# Side-chain variants of a minibinder against an archaeal peroxiredoxin

Target, a thioredoxin-dependent peroxiredoxin from Archaea: MKIVRQSRDNYFQTRIRHTNMVQVGDTAPDFTLTGTQGDEVREFSLSAFAAGRPAMLVFYVYDFSPVCADQMCELNDMEMLTFNDEIAVLGISPDGPYSHQQFIDRNNLSYPLLTDEEKQVYDQYEMLEETTAGKRNQKRGIVLLDADRTVRYRWVADDNWASWDMEPLNEAYEISQELGSPNK

Starting minibinder, 64 residues: MRYLTLEEAKALADDPEEFERFAREVFEERKAMGAFAGMPDYTLDDFVKVYGSDLLYQARRRRQ

Predicted starting complex, target first:
């Protein structure tokens, strides 16, 4: 039970927070972004693409950065072998759709890559980090949503450029298995 | 989808010199961020080969 502190916290959080909180248990924002799954550039709506499935949103820094390429290729291996269309997978970066097309083609990626050039979805999902110079740089991260867009898993990299580690993706996968069960 | 050389991208730009300045600005910003760590010989030409189409699109939007 939250007490007097919580009621004041609720007021201040509602009045002070500039972005939605995207923590486990929160309802994540919907969005529409331009993107591609290869040949065609089109708009992708999170809710429409998920189509009632759980969704895994994978935020990365830039196409063709080595660490990001490792991340997105390992996600692709897991998506093809494990998720089997039961989870909607979307990659997100600030890169344009033509860079995305080349990145998909070179790495044979099987899921869409979406363009968040202005970093609005990064901001909504609290995937930005402010530098000492006041710039807001995008972070690598994973958000797993259930069918109602409730956040079930969230990970944000401490260091964008550290070697890719499968642990967050494995953790998201394990939780996603609970979402596919009718008893859950 | 085919890669563009820097000269090929410039040839497609409305203003080749403005395009190159813009492309270099984007390249240097990403380099300063650390995006090319582990690629010490990575050049503007290498960058344009993969980002050239997007850079052309972005350059045209900025001219408005």

The site on the target comprised a loop running from Tyr62 to Ser65, the adjoining Pro66, and a stretch leading from Asp95 and Gly96 into a helix bearing Tyr98, Ser99, Gln102 and Arg106. Target Glu117, Lys135, Asn137 and Trp161 also contributed to this mixed aromatic and polar surface. The binder faced it with its second and third helices, the loop between them, and its N-terminal segment.

All structures and outcomes were computed, so statements about binding describe the quality of a predicted interface and were never tested by experiment. Every substitution was made in the binder, and each step was compared with the current lead, the best design up to that point.

## Step 1. Tyr51His

Tyr51His increased predicted affinity. In the third helix, the tyrosine had rested against target Phe64 and Ser99 and hydrogen-bonded to the backbone of target Asp63. Histidine instead formed a hydrogen bond with target Ser99, suggesting that a smaller polar ring suited this spot. The variant became the current lead.

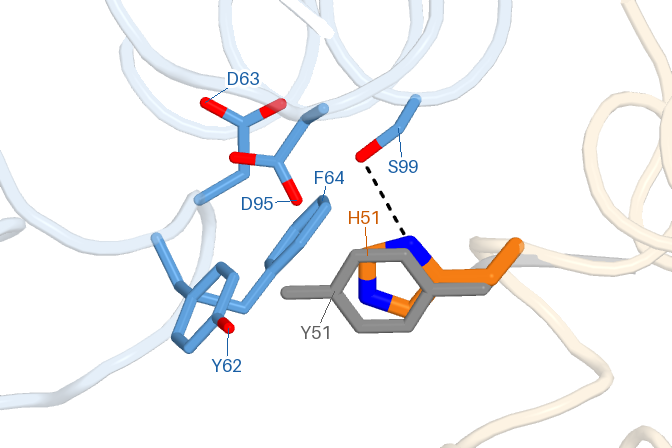
Tyr51His, with the old side chain in gray, the new one in orange, and target residues including Asp63, Phe64 and Ser99 in blue. Dashes in these pictures mark polar contacts in a single prediction; the text goes by what most predictions agree on, which may be fewer bonds.

## Step 2. Tyr3Gln and Ala35Ser

With Tyr3Gln and Ala35Ser, predicted affinity decreased. Near the N-terminus, Tyr3 had lain against target Gln102 and hydrogen-bonded to target Arg106, whereas glutamine only grazed Gln102. In the binder loop, Ser35 added a hydrogen bond to target Ser65 but gave up alanine's packing against target Tyr62 and Trp161. Binder Val50 also gained a backbone hydrogen bond to target Gln102. The new bonds apparently did not cover the losses, and the pair was dropped.

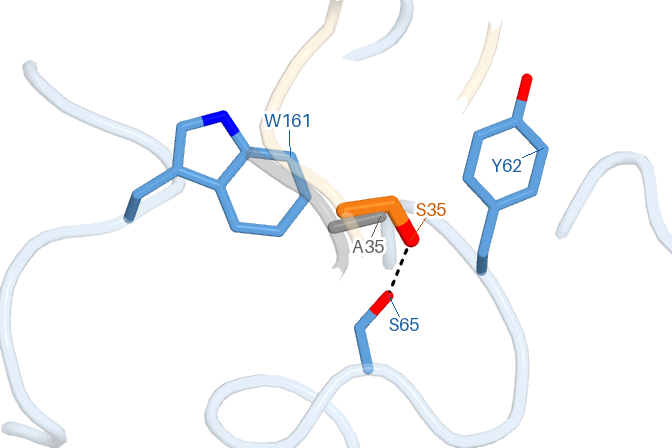
Ala35Ser beside target Tyr62, Ser65 and Trp161.

## Step 3. His51Asn

His51Asn decreased predicted affinity. The variant could not be placed reliably on the target, so its contacts were unknown. Asparagine can form hydrogen bonds, but it may have been too short to reach target Ser99 as histidine did. His51 stayed.

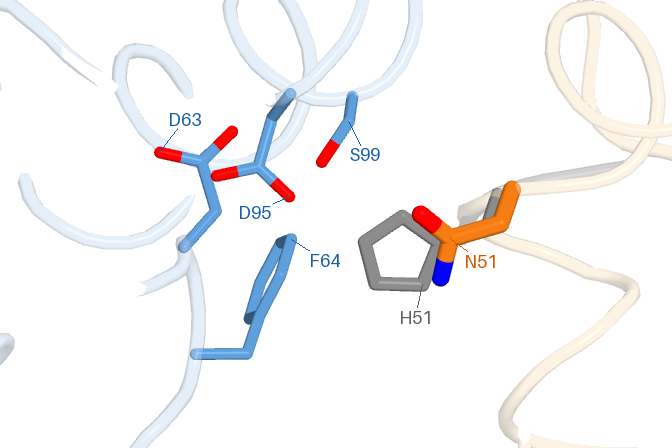
His51Asn with target Asp63, Phe64, Asp95 and Ser99.

## Step 4. Tyr3Phe and Gln58Glu

Pairing Tyr3Phe with Gln58Glu decreased predicted affinity, and neither was kept. Phenylalanine lacks the hydroxyl that probably linked Tyr3 to target Arg106. In the third helix, Gln58 had brushed target Glu117, so glutamate there may have brought like charges together. With no dependable bound model, both explanations remained tentative.

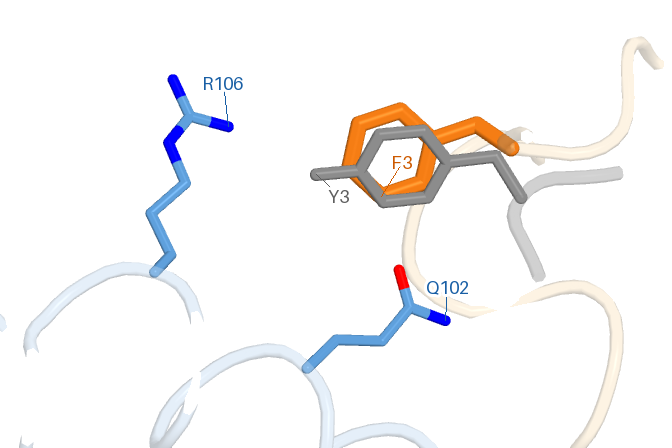
Tyr3Phe near target Gln102 and Arg106.

## Step 5. Ala35Trp and Val50Thr

Ala35Trp and Val50Thr together decreased predicted affinity and left the binding geometry uncertain. Tryptophan may have overfilled alanine's space against target Tyr62 and Trp161. Threonine put a hydroxyl where Val50, in the third helix, had offered a nonpolar surface to target Phe64. Either could have been responsible, and the current lead stood.

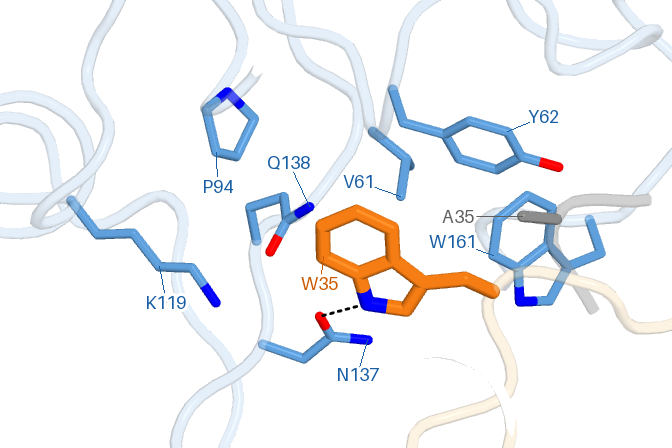
Ala35Trp among target residues including Tyr62, Asn137 and Trp161.

## Step 6. Tyr3Phe and Glu29Ala

For Tyr3Phe with Glu29Ala, predicted affinity decreased. Phe3 lost the hydrogen bond to target Arg106 and kept only a glancing contact with target Gln102. In the second helix, Ala29 gave up the salt bridge to target Lys135. The cost of these polar links could not be separated, and both original residues were retained.

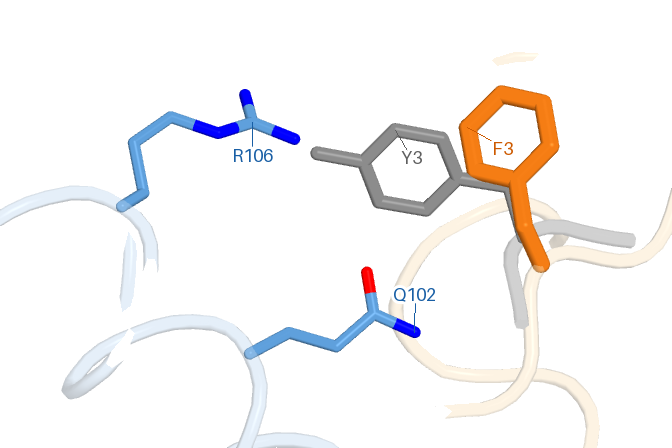
Tyr3Phe alongside target Gln102 and Arg106.

## Step 7. Val50Ile and His51Tyr

Val50Ile and His51Tyr brought a decrease in predicted affinity and were set aside. Val50 had touched target Phe64 and His51 had bonded to target Ser99, but no trustworthy arrangement emerged for their replacements. Undoing step 1 was a plausible cause, although the bulkier isoleucine could have contributed.

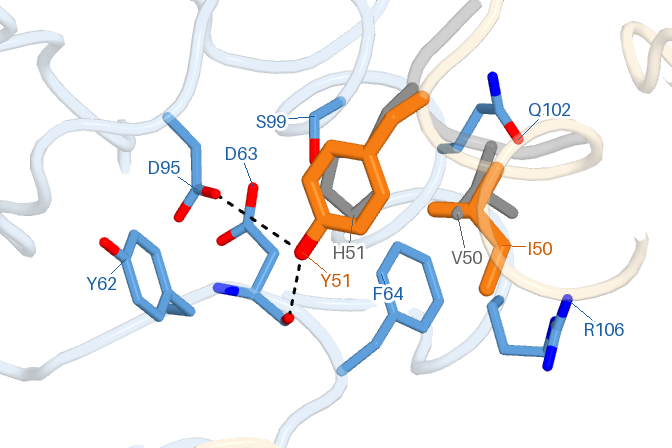
Val50Ile and His51Tyr with target residues including Phe64, Ser99 and Gln102.

## Step 8. Arg2Asn

Arg2Asn left predicted affinity essentially unchanged. Both side chains only skimmed target Gln102, so this N-terminal position seemed to contribute little. The current lead kept Arg2.

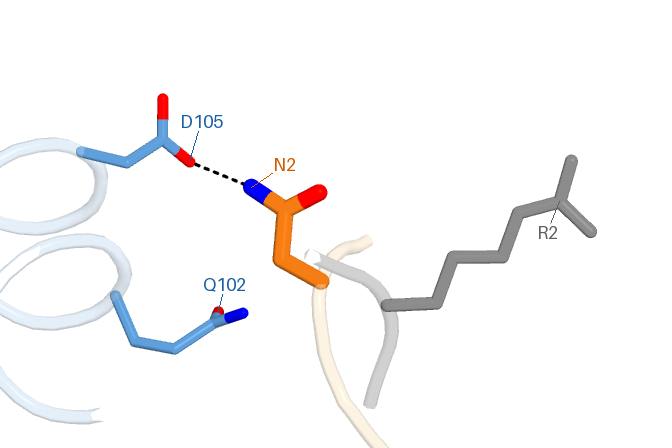
Arg2Asn near target Gln102 and Asp105.

## Step 9. Arg30Met

Arg30Met decreased predicted affinity sharply. From the second helix, arginine had packed against target Tyr62 and formed a salt bridge with target Asp95. Methionine offers a long, flexible chain without a charge, which pointed to the missing salt bridge, although the variant's own contacts could not be established. It was discarded.

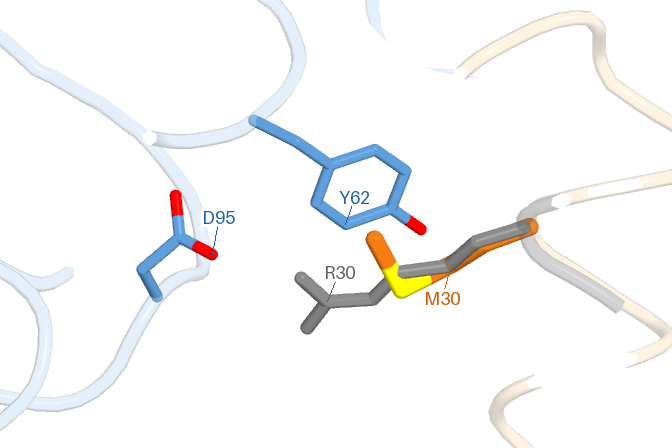
Arg30Met beside target Tyr62 and Asp95.

## Step 10. Arg30Val

With Arg30Val, predicted affinity decreased steeply, and the model gave no reliable placement. Short, branched valine could not pair with target Asp95 and probably lacked the reach to cover target Tyr62. Arg30 remained.

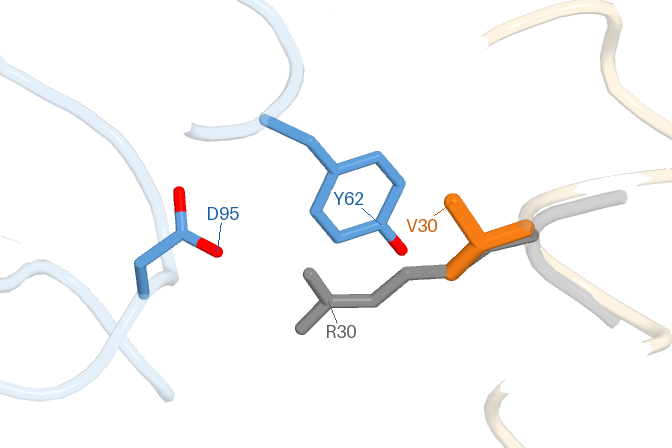
Arg30Val with target Tyr62 and Asp95.

## Step 11. Met33Glu and Val50Ile

After Met33Glu and Val50Ile, predicted affinity held about level. In the second helix, Glu33 preserved methionine's packing against target Tyr62 and its backbone hydrogen bond to target Trp161, while trading contact with target Asn137 for a hydrogen bond to Tyr62. Ile50 still met target Phe64 and added a backbone hydrogen bond to target Gln102. Binder Arg61 also gained a salt bridge to target Glu118. The added bonds yielded no clear benefit, and the pair was not carried forward.

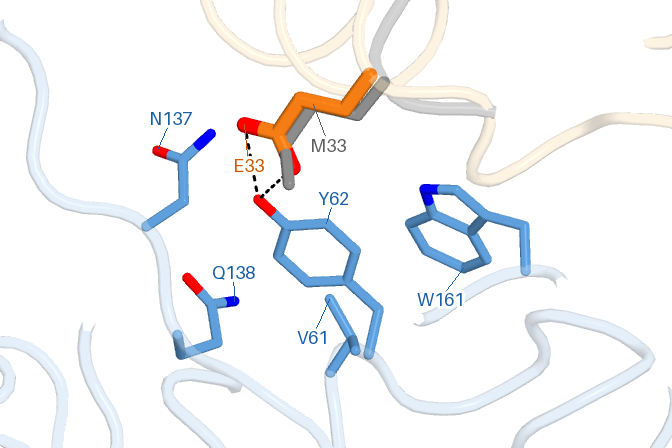
Met33Glu among target residues including Tyr62, Asn137 and Trp161.

## Step 12. Ala35Trp and Arg61Asn

Combining Ala35Trp with Arg61Asn produced a large decrease in predicted affinity, without a credible bound structure. Tryptophan again risked crowding target Tyr62 and Trp161, while asparagine removed the charge behind the third helix's salt bridge to target Glu117. The drop exceeded that in step 5, hinting that Arg61 mattered without isolating it. Neither substitution was kept.

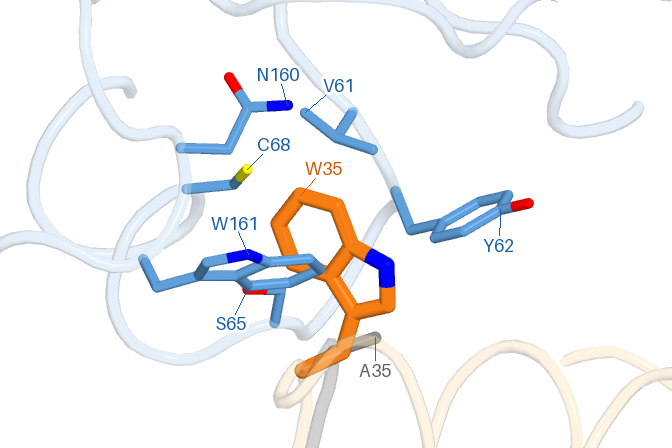
Ala35Trp with target residues including Tyr62, Ser65 and Trp161.

## Step 13. Arg30Lys

Arg30Lys greatly decreased predicted affinity, and its contacts were unresolved. Lysine retains the positive charge, so charge alone appeared insufficient. Taken with methionine and valine, this suggested that arginine's flat guanidinium group and reach let it engage target Asp95 and Tyr62 at once. The current lead was unchanged.

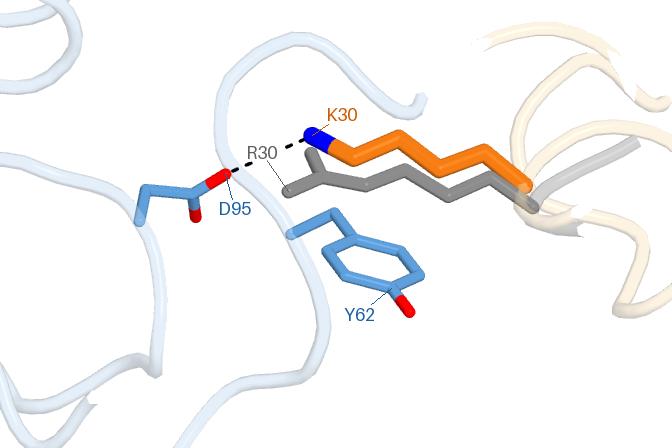
Arg30Lys next to target Tyr62 and Asp95.

## Step 14. Tyr3Glu and Met33Glu

Tyr3Glu with Met33Glu increased predicted affinity. Glu3 exchanged tyrosine's contact with target Gln102 and hydrogen bond to target Arg106 for a salt bridge with that arginine. Glu33 again lost target Asn137 and gained a hydrogen bond to target Tyr62. Because Met33Glu had belonged to a neutral pair in step 11, the salt bridge was a plausible contributor, but neither substitution was tested alone. Both entered the current lead.

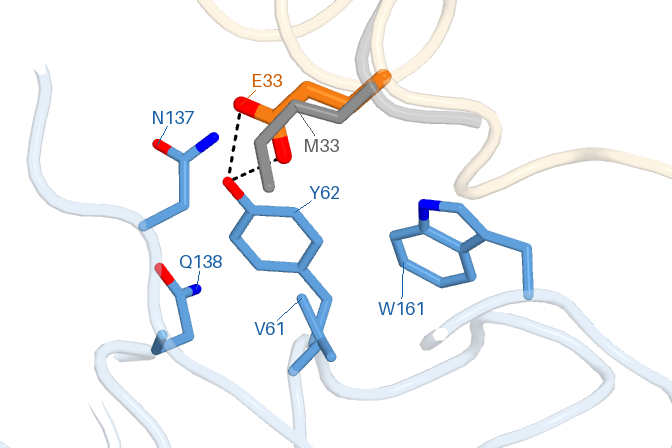
Met33Glu beside target residues including Val61, Tyr62 and Trp161.

## Step 15. Phe36Tyr

With Phe36Tyr, predicted affinity increased. The loop phenylalanine had made no lasting contact with the target, whereas tyrosine settled against target Ser65. Its hydroxyl may have made the ring more compatible with this polar patch. Tyr36 was carried forward.

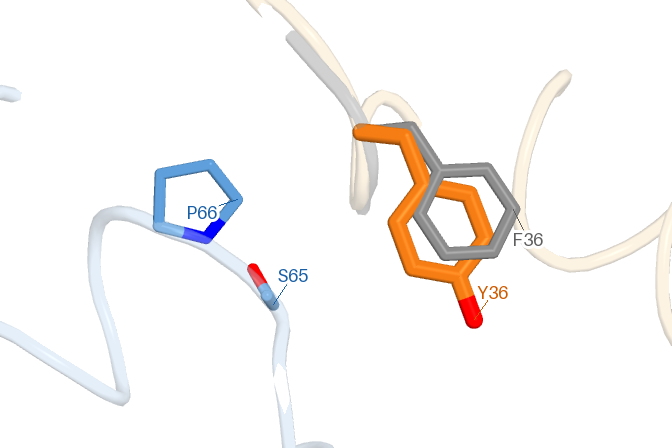
Phe36Tyr near target Ser65 and Pro66.

## Step 16. Tyr36Phe and Asp54Leu

Tyr36Phe and Asp54Leu decreased predicted affinity severely and were rejected. In the third helix, Asp54 had nestled against target Gly96 and Tyr98 and hydrogen-bonded to the backbone of target Tyr98 and Ser99. A carboxylate suits the exposed amide groups at the start of a helix, which leucine cannot satisfy. That loss probably compounded the reversal of step 15, though the variant had no well-defined binding mode.

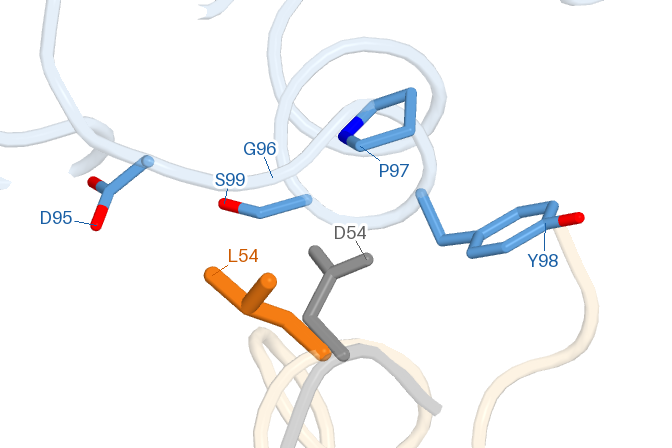
Asp54Leu, overlaid on the earlier design's pose, with target residues including Gly96, Tyr98 and Ser99.

## Step 17. Val50Glu and His51Tyr

For Val50Glu with His51Tyr, predicted affinity decreased strongly. Glu50 stayed against target Phe64 and gained a salt bridge to target Arg106 and a backbone hydrogen bond to target Gln102. Tyr51 packed more widely and replaced the hydrogen bond to target Ser99 with bonds to target Asp95 and the Asp63 backbone. Binder Ala35, however, lost its backbone hydrogen bond to target Ser65. These contacts did not readily explain so large a drop, though burying a charge beside target Phe64 may have been costly. The current lead stood.

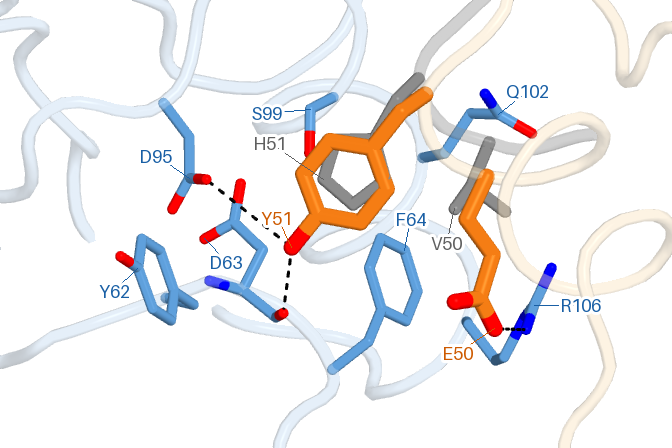
Val50Glu and His51Tyr with target residues including Asp63, Phe64, Asp95 and Arg106.

## Step 18. Ala37Asn and Tyr57Ile

Ala37Asn and Tyr57Ile increased predicted affinity, and both were kept. Loop position 37 remained peripheral, with alanine grazing target Pro66 and asparagine grazing target Trp161 as well. In the third helix, Ile57 packed against target Tyr98, where tyrosine had made no persistent contact. This nonpolar packing seemed the likelier explanation, although the substitutions were not separated.

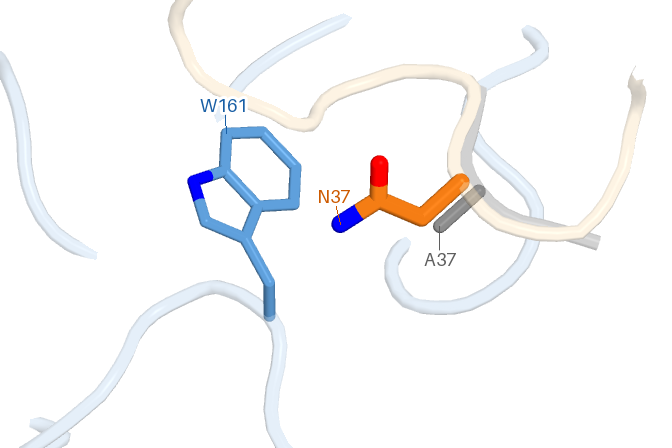
Ala37Asn near target Trp161.

## The resulting design

The best design came from step 18: MRELTLEEAKALADDPEEFERFAREVFEERKAEGAYNGMPDYTLDDFVKVHGSDLLIQARRRRQ

It carried Tyr3Glu, Met33Glu, Phe36Tyr, Ala37Asn, Tyr51His and Tyr57Ile. Its interface was modelled with confidence, and its predicted affinity was far above that of the start.

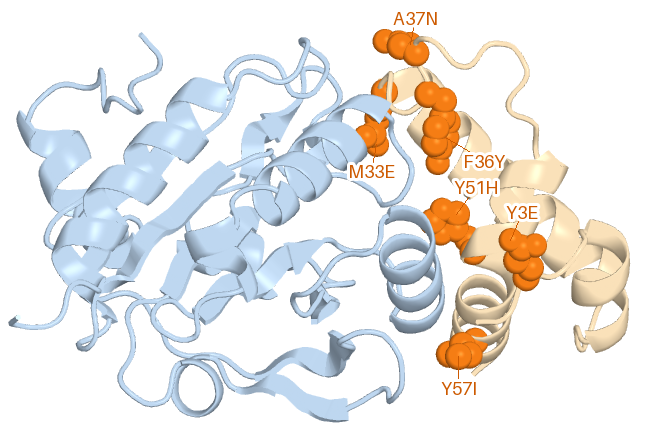
The whole complex, with the target in pale blue, the binder in pale orange, and side chains that differ from the start as orange spheres.

## What the target wants from a binder

The predictions most clearly favored arginine at binder position 30, against target Tyr62 and Asp95, where even lysine was a poor replacement. They also preferred histidine at 51 for target Ser99 and tyrosine at 36 for target Ser65.

Paired substitutions gave less direct support for aspartate at 54 to cap the target helix, alanine at 35 beside target Tyr62 and Trp161, and branched nonpolar residues at 50 and 57 against target Phe64 and Tyr98. The favored design matched charges, setting Glu3, Glu29 and Arg61 against target Arg106, Lys135 and Glu117, respectively. Position 33 accommodated methionine or glutamate, and position 2 seemed indifferent to the one change tried.

The predictions argued against replacing Arg30 and, more tentatively, against bulk at 35, polar side chains at 50 and a hydrophobic residue at 54. Extra hydrogen bonds and salt bridges did not reliably increase predicted affinity, particularly when existing contacts were lost in exchange.